Designing a helical minibinder against RsbW

The site on the serine-protein kinase RsbW poses a mixed chemical problem. Its helices expose leucine, methionine and tyrosine beside charged and amide side chains, so a binder has to cover greasy surface while finding partners for the polar groups it takes out of water. Every structure and binding outcome here is a prediction, with no measurement behind it.

Target sequence: MECAEPLVTVSFCSRASRLRLLRSVMRDAAELAKLDESQTDAMVLAVNEACMNVIQHAYGMAPDGRVDVSVIQERGALVIQVRDYADKVDVDQIRSRELDDIRPGGLGVYLMNTLMDECEFIEPPADGGNLLQMKIFTREQGEDNDISG

Starting binder, 63 residues: NLRERVERYFEERFELLDDDEAIDFLIRLIRRLQRRAEEDEGSDELPEIAEALMRLVARRLRR

The two are predicted to dock like this:
Amino acid sequence: MECAEPLVTVSFCSRASRLRLLRSVMRDAAELAKLDESQTDAMVLAVNEACMNVIQHAYGMAPDGRVDVSVIQERGALVIQVRDYADKVDVDQIRSRELDDIRPGGLGVYLMNTLMDECEFIEPPADGGNLLQMKIFTREQGEDNDISG
Amino acid sequence: NLRERVERYFEERFELLDDDEAIDFLIRLIRRLQRRAEEDEGSDELPEIAEALMRLVARRLRR
């Protein structure tokens, strides 16, 4: 039986007013995971951006959608999962592409990838919705580029 | 133009936050981007994005 328990899971309604509390919880979770200040800022900023995406685009500003944010400690990385329960209908993708045409994959994806070490949508559990997974490497990553000759 | 697109992107994103929250968020983002630009000396985009965010902060301070 293998069960990875998150450090914290925060569930809240899709209202921007909740993001201040979420940021506070994320900052404390980052401290618990021993991230430094720069990593903590990156995590908090990326989570805020991801949740704003959910509020604005997945739920279309409806205030009664559910958003779940989980922080999971893995070996060498802190994993953050942002889950919604909206339909996977991509009504706003065209609009996002116009805002994001400065980079392949869009400005929002560019910024989250700049802030975090990994950022990808993955298959959510049953019940549908969308699941964004982000990672920030903690200490033991990135040693595969040895160029000694 | 990269500056105009960054300003529009974040203006739309932060319309829902009060000015204090938006300014704090933007200042923290600017600092992070500047640190990344120092680590990646070849990037022209990160400094330009940071500058666009600085203009957005100044605009919101005048509201």
């Amino acid at each position: 039986m293998e069960c990875a328990e998150p450090l914290v899971t925060v569930s809240f309604c899709s209202r921007a007013s909740r993001l201040r509390l979420l940021r506070s919880v994320m900052r404390d979770a980052a401290e618990l995971a021993k991230l430094d200040e720069s990593q903590t800022d990156a995590m908090v900023l990326a989570v805020n951006e991801a949740c704003m995406n959910v509020i604005q685009h997945a739920y279309g500003m409806a205030p009664d959608g559910r958003v779940d944010v989980s922080v999971i400690q893995e070996r060498g990385a802190l994993v953050i999962q942002v889950r919604d329960y909206a339909d996977k209908v991509d009504v706003d993708q065209i609009r996002s592409r116009e805002l994001d045409d400065i980079r392949p994959g869009g400005l929002g994806v560019y910024l989250m990838n700049t802030l975090m070490d990994e950022c990808e949508f993955i298959e959510p559990p049953a019940d549908g919705g969308n699941l964004l997974q982000m990672k920030i490497f903690t200490r033991e990553q990135g040693e595969d580029n040895d160029i000694s000759g | 133009n990269l500056r105009e697109r960054v300003e529009r992107y974040f203006e739309e994103r932060f319309e829902l936050l009060d000015d204090d929250e938006a300014i704090d968020f933007l200042i923290r983002l600017i600092r992070r981007l500047q640190r990344r630009a120092e680590e990646d000396e070849g990037s022209d985009e990160l400094p330009e994005i940071a500058e666009a965010l600085m203009r957005l902060v100044a605009r919101r301070l005048r509201r």

Three binder helices meet the site. Each round makes one or more swaps in the template, meaning the best design so far.

Round 1 tries arginine in place of Tyr9, leucine in place of Arg13 and glutamine in place of Glu45. The predicted verdict is a loss. In the template, Tyr9 hydrogen-bonds to target Glu49, Arg13 forms a salt bridge with that same carboxylate, and Glu45 grazes target Tyr110. The variant cannot be placed reliably, so disturbed pairing with Glu49 is only a possible cause.

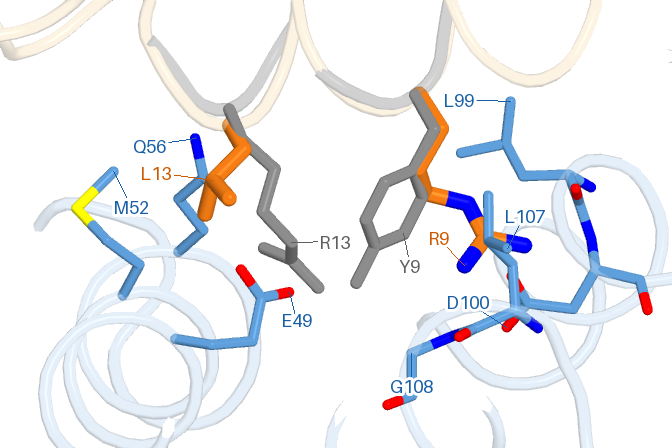
Arginine in place of Tyr9 and leucine in place of Arg13, overlaid on the template's pose, with old side chains gray, new ones orange and target residues, including Glu49 and Leu107, blue. These views use one predicted model apiece and draw its polar contacts as dashes; some don't hold up in repeat predictions, and the text doesn't count them.

Round 2 puts glycine in place of Ile49. Relative to the template, this seems to strongly disfavor the modelled complex. Ile49, on the third helix, rests against target Tyr110. No dependable pose emerges, but glycine removes that nonpolar side chain and may also loosen the helix.

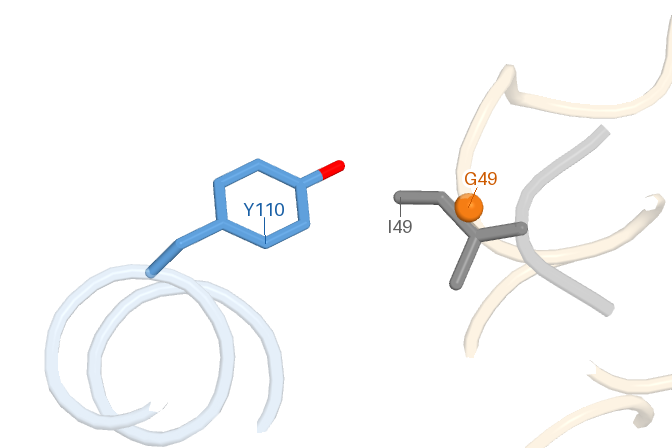
Glycine in place of Ile49, beside target Tyr110.

Round 3 puts arginine in place of Leu29. Think of it as a large downgrade to predicted binding. Leu29, on the second helix, lies against target Leu45 and Leu115. The variant's placement is uncertain, though burying a charge between two leucines is likely to be costly.

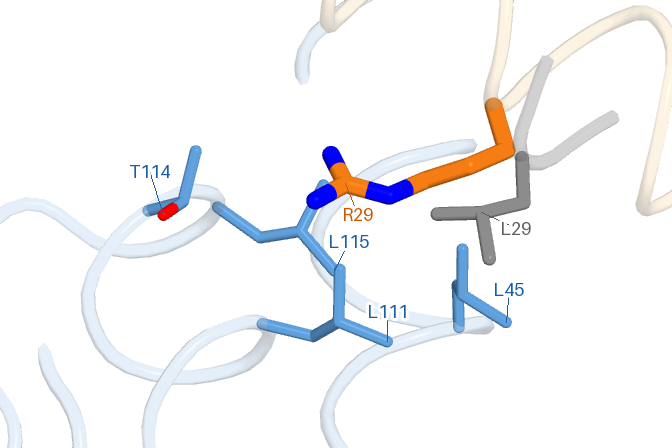
Arginine in place of Leu29, with target Leu45, Leu111 and Leu115.

Round 4 combines asparagine in place of Tyr9, serine in place of Arg13 and methionine in place of Leu29. The set is a large loss for computed binding, with no trustworthy pose. The shorter side chains at 9 and 13 probably struggle to reach target Glu49, and the ring covering target Leu107 is gone. Methionine's share cannot be separated out.

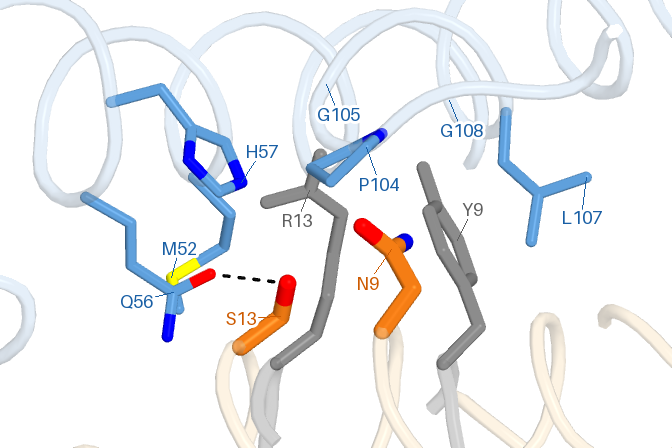
Asparagine in place of Tyr9 and serine in place of Arg13, near target Met52, Gln56 and Leu107.

Round 5 brings leucine in place of Arg5, valine in place of Arg13 and tyrosine in place of Phe25. Carrying these, the design is predicted to bind far more strongly, and it becomes the template. Tyr25 keeps the ring's contacts with target Leu45 and Asn48, adds Met52 and hydrogen-bonds to Glu49. Position 5 moves from target Ile102 to Pro104. Val13 only brushes target Met52, giving up arginine's bonds to Glu49, Asn53 and Gln56, so those are dispensable here. The new hydroxyl may take over as a partner for Glu49, although no swap is tested alone.

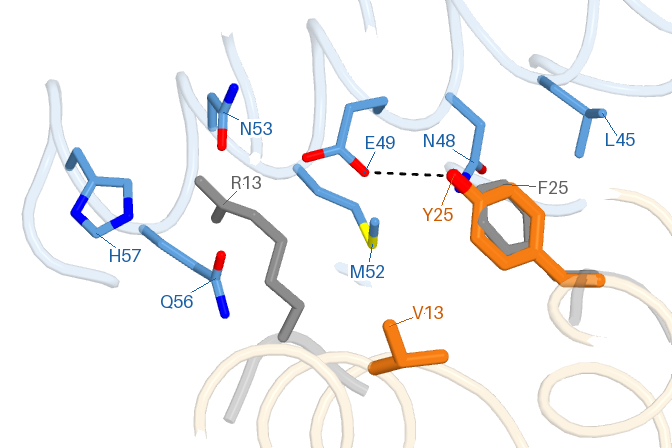
Tyrosine in place of Phe25 and valine in place of Arg13, with target Leu45, Asn48, Glu49 and Met52.

Round 6 uses leucine in place of Glu12, alanine in place of Leu29 and tyrosine in place of Arg36. Introduced together, they severely compromise predicted affinity. The old residues touch target Gln56, the Leu45 and Leu115 pair, and Thr114, respectively. Alanine may leave a hollow by the leucines, but there is no reliable structure to settle the cause.

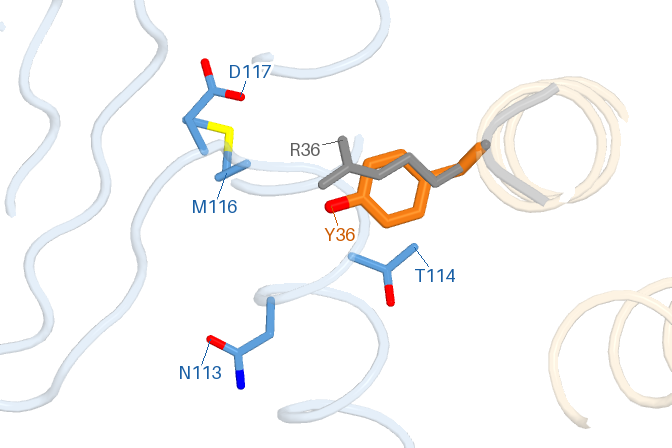
Tyrosine in place of Arg36, overlaid on the template's pose near target Thr114 and Asp117.

Round 7 tries alanine in place of Tyr9, histidine in place of Glu12 and histidine in place of Arg32. The computed verdict is a large loss. Ala9 touches target Pro104 and Leu107 but loses Leu111 and the hydrogen bond to Glu49. His32 keeps target Ala42 and Leu115 while losing Leu45 and the bond to Ser38. His12 adds target Met52, which apparently cannot compensate.

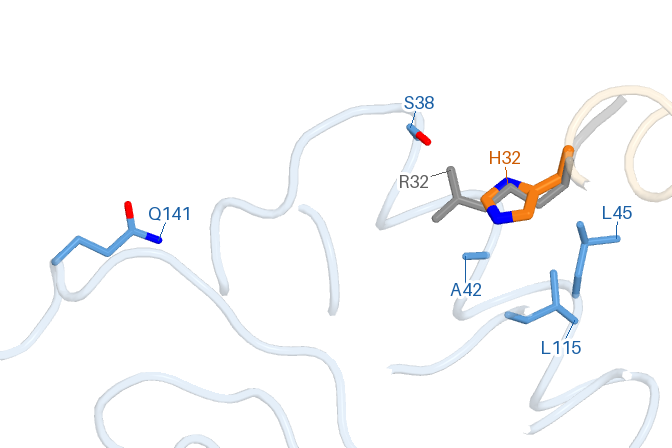
Histidine in place of Arg32, with target Ser38, Ala42, Leu45 and Leu115.

Round 8 puts glutamate in place of Leu17, phenylalanine in place of Leu33 and lysine in place of Leu46. Against the template, these seem to heavily disfavor the modelled complex. The leucines contact target Leu19, Leu111, and the Tyr110 and Thr114 pair, respectively. Two new charges and a bulky ring may fit these largely nonpolar spots poorly, though the new pose is unresolved.

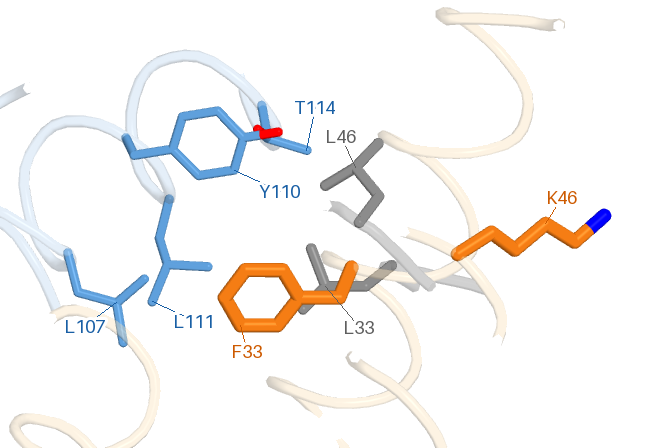
Lysine in place of Leu46 and phenylalanine in place of Leu33, overlaid on the template's pose near target Tyr110, Leu111 and Thr114.

Round 9 combines methionine in place of Arg28, serine in place of Leu33 and asparagine in place of Leu46. Consider this a steep downgrade to expected binding, again without a credible pose. Arg28 only skims target Asp41 and Leu45, so the likelier cost is trading two leucines for small polar groups over target Tyr110, Leu111 and Thr114.

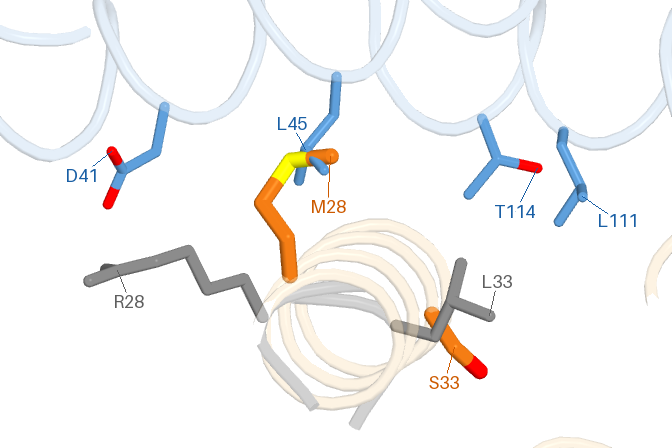
Methionine in place of Arg28 and serine in place of Leu33, overlaid on the template's pose near target Asp41, Leu45 and Leu111.

Round 10 puts lysine in place of Arg36. The swap is a gain for predicted binding and enters the template. Lysine still leans on target Thr114 but lacks arginine's hydrogen bond to its backbone, while binder Glu45 picks up target Leu99. These contacts do not clearly explain the gain.

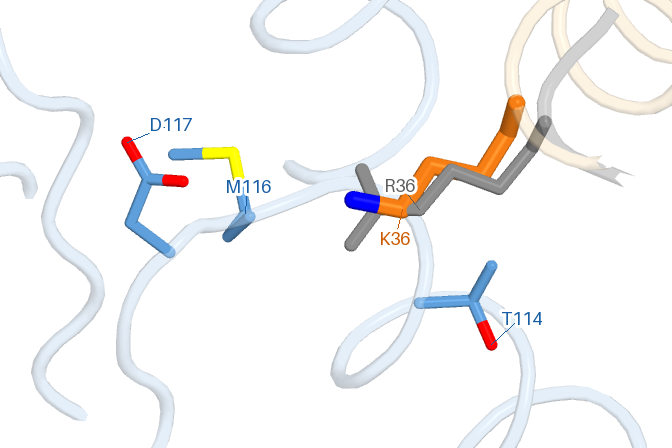
Lysine in place of Arg36, with target Thr114, Met116 and Asp117.

Round 11 brings threonine in place of Glu15, arginine in place of Tyr25 and serine in place of Lys36. With these, the design is expected to bind far more weakly than the template. Arg25 forms a salt bridge with target Glu49 but loses the ring's packing against Leu45, Asn48 and Met52, suggesting that charge pairing is not enough. Thr15 and Ser36 also let go of target Gln56 and Thr114, respectively.

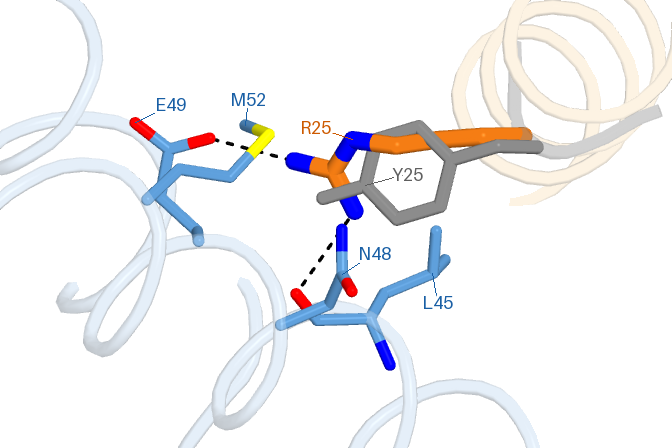
Arginine in place of Tyr25, with target Leu45, Asn48, Glu49 and Met52.

Round 12 uses tyrosine in place of Val6, tyrosine in place of Leu17 and leucine in place of Tyr25. Once introduced, they leave computed affinity badly compromised. Leu25 retains only target Leu45 and has no hydroxyl for Glu49. Tyr6 loses valine's contact with target Leu107, and Tyr17 merely grazes target Asn48. The binder also shifts, so the cost may be spread across the interface.

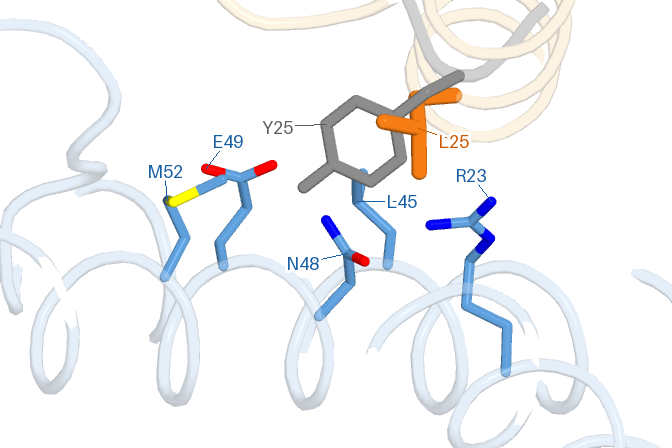
Leucine in place of Tyr25, with target Arg23, Leu45, Glu49 and Met52.

Round 13 tries phenylalanine in place of Glu12, valine in place of Leu29 and glycine in place of Glu41. The predicted verdict is a gain, and all three join the template. Phe12 keeps target Gln56 and adds Met52, whose thioether suits an aromatic ring. Val29 still meets target Leu45, and the binder's loop position 41 makes no lasting contact before or after. Tyr25 also gains packing against target Arg23 and Glu49. Phe12 is a plausible contributor, but the credit belongs to the set.

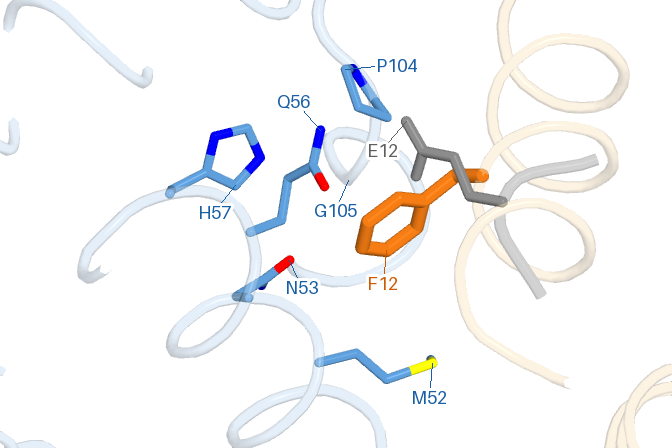
Phenylalanine in place of Glu12, with target Met52 and Gln56.

Round 14 puts tryptophan in place of Tyr9. Compared with the template, it appears to disfavor the predicted complex. The indole still hydrogen-bonds to target Glu49 and covers Leu107 and Leu111, but no longer meets Gly108. Binder Tyr25 loses target Arg23 and its bond to Asn48, so the larger ring may unsettle the surrounding fit.

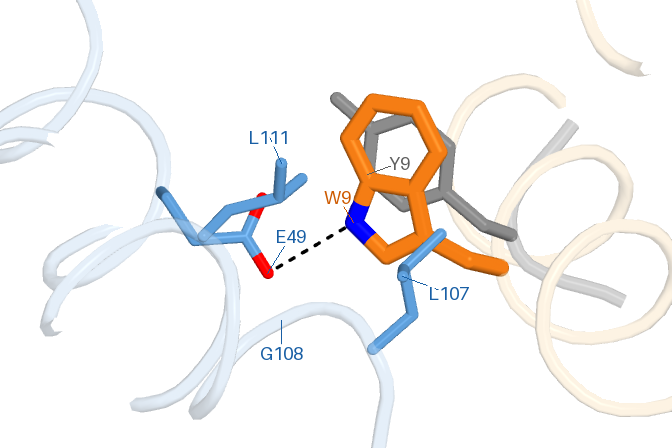
Tryptophan in place of Tyr9, with target Glu49, Leu107, Gly108 and Leu111.

Round 15 puts alanine in place of Arg32. Think of this as a downgrade to modelled binding. Arginine hydrogen-bonds to target Ser38, including its backbone, and lies along Asp41, Ala42, Leu45 and Leu115. Alanine scarcely reaches the two leucines, which suggests a use for both a long stem and a polar tip.

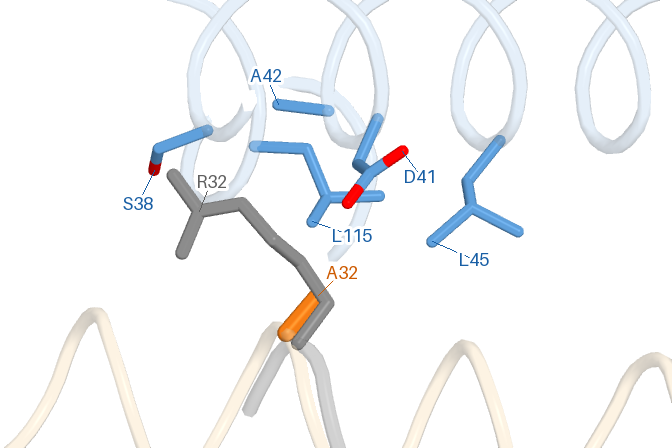
Alanine in place of Arg32, with target Ser38, Asp41, Leu45 and Leu115.

Round 16 combines methionine in place of Leu5, tryptophan in place of Tyr9 and histidine in place of Arg35. The combination is a loss for predicted binding. Met5 spreads over target Ile102, Arg103, Gly106 and Leu107, where leucine only grazes Leu107. However, His35 gives up a salt bridge to target Asp41, and Trp9 again comes with fewer contacts for binder Tyr25.

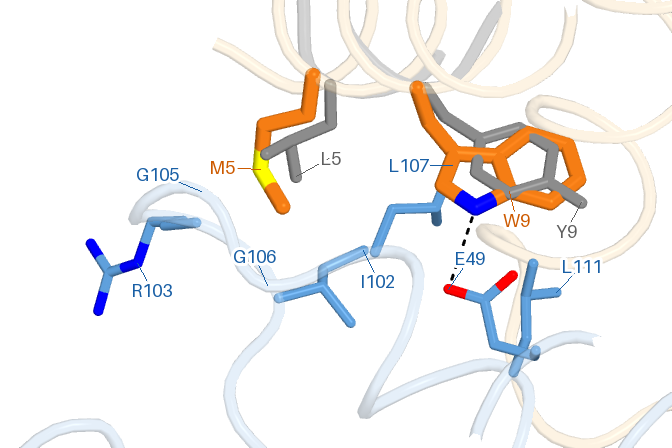
Tryptophan in place of Tyr9 and methionine in place of Leu5, with target Glu49, Ile102, Arg103 and Leu107.

Round 17 puts isoleucine in place of Tyr25. Carrying it, the design is predicted to be a far weaker binder. Tyrosine touches target Arg23, Leu45, Asn48, Glu49 and Met52, whereas isoleucine holds none of them steadily, and the binder shifts. This lone swap suggests that hydrophobicity cannot replace the reach and hydrogen bonding of the phenol.

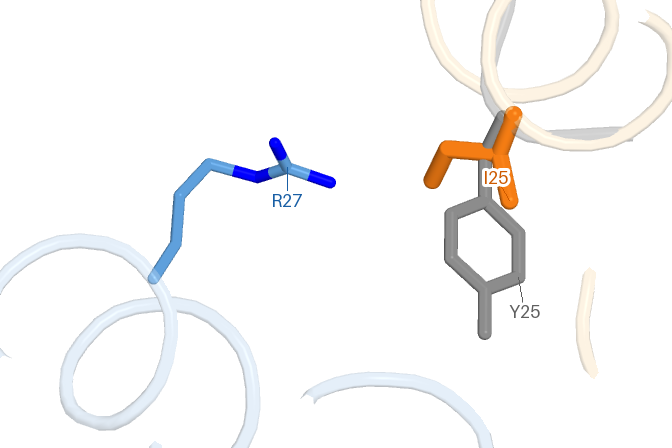
Isoleucine in place of Tyr25, with the template overlaid on the new pose and target Arg27 drawn.

Round 18 uses methionine in place of Leu5, tryptophan in place of Tyr9 and glutamate in place of Phe12. Introduced into the binder, they lower the expected affinity. Met5 settles against target Leu107, but Trp9 lacks the contact with target Gly108, and Glu12 loses target Met52 and hardly reaches Gln56. Tryptophan alone already gives a loss, so the cost of removing Phe12 is unclear.

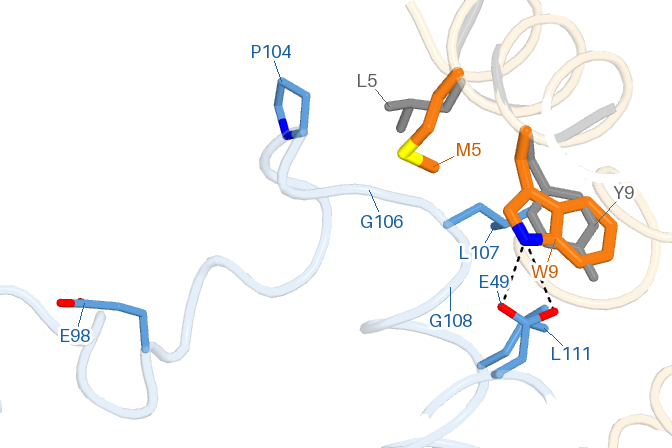
Tryptophan in place of Tyr9 and methionine in place of Leu5, with target Glu49, Pro104, Leu107 and Leu111.

Round 19 tries methionine in place of Leu5 by itself. The computed verdict is neutral, and the template stays. Fuller contact with target Leu107 brings no evident benefit, which points to the other swaps as the source of the losses in rounds 16 and 18.

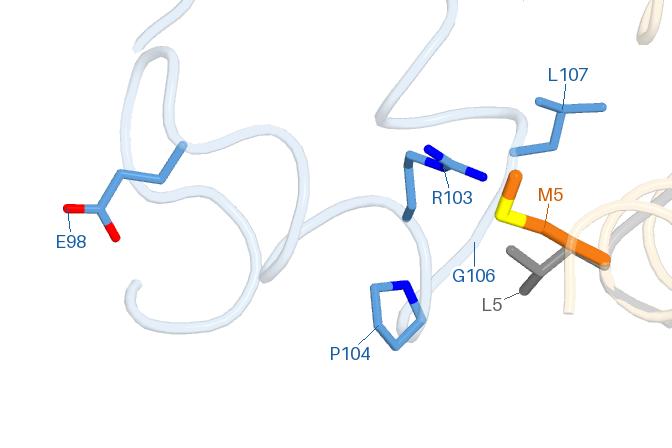
Methionine in place of Leu5, with target Pro104, Gly106 and Leu107.

The best design overall is the template from round 13, predicted to bind far better than the start. It carries Leu5, Val13 and Tyr25 from round 5, Lys36 from round 10, and Phe12, Val29 and Gly41 from round 13.

Final sequence: NLRELVERYFEFVFELLDDDEAIDYLIRVIRRLQRKAEEDGGSDELPEIAEALMRLVARRLRR

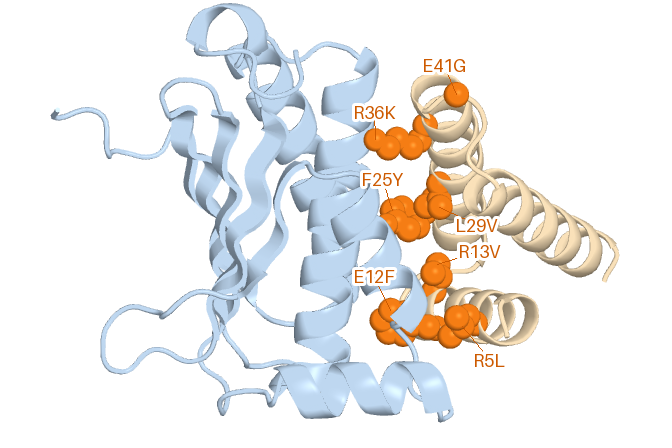
The whole final complex, with the target pale blue, the binder pale orange and side chains that differ from the start as orange spheres.

The predictions favor tyrosines at binder positions 9 and 25, each hydrogen-bonding to target Glu49 while covering nearby nonpolar surface. Around them, they favor aliphatic side chains: valine or leucine at 29 against target Leu45, isoleucine at 49 against target Leu107 and Tyr110, and, judging only from combined swaps, leucines at 33 and 46. Toward the edges, they favor arginine at 32 reaching target Ser38 and lysine at 36 on target Thr114. Support is less direct for phenylalanine at 12 over target Met52 and arginine at 35 paired with target Asp41.

The same predictions argue against replacing the binder's Tyr25 with an aliphatic residue, enlarging Tyr9 to tryptophan, putting arginine at 29, or cutting back the side chains at 32 and 49. Extra contact need not help, as position 5 shows, so the priority they suggest is to keep both tyrosines paired with target Glu49 and the neighboring hydrophobic surface covered.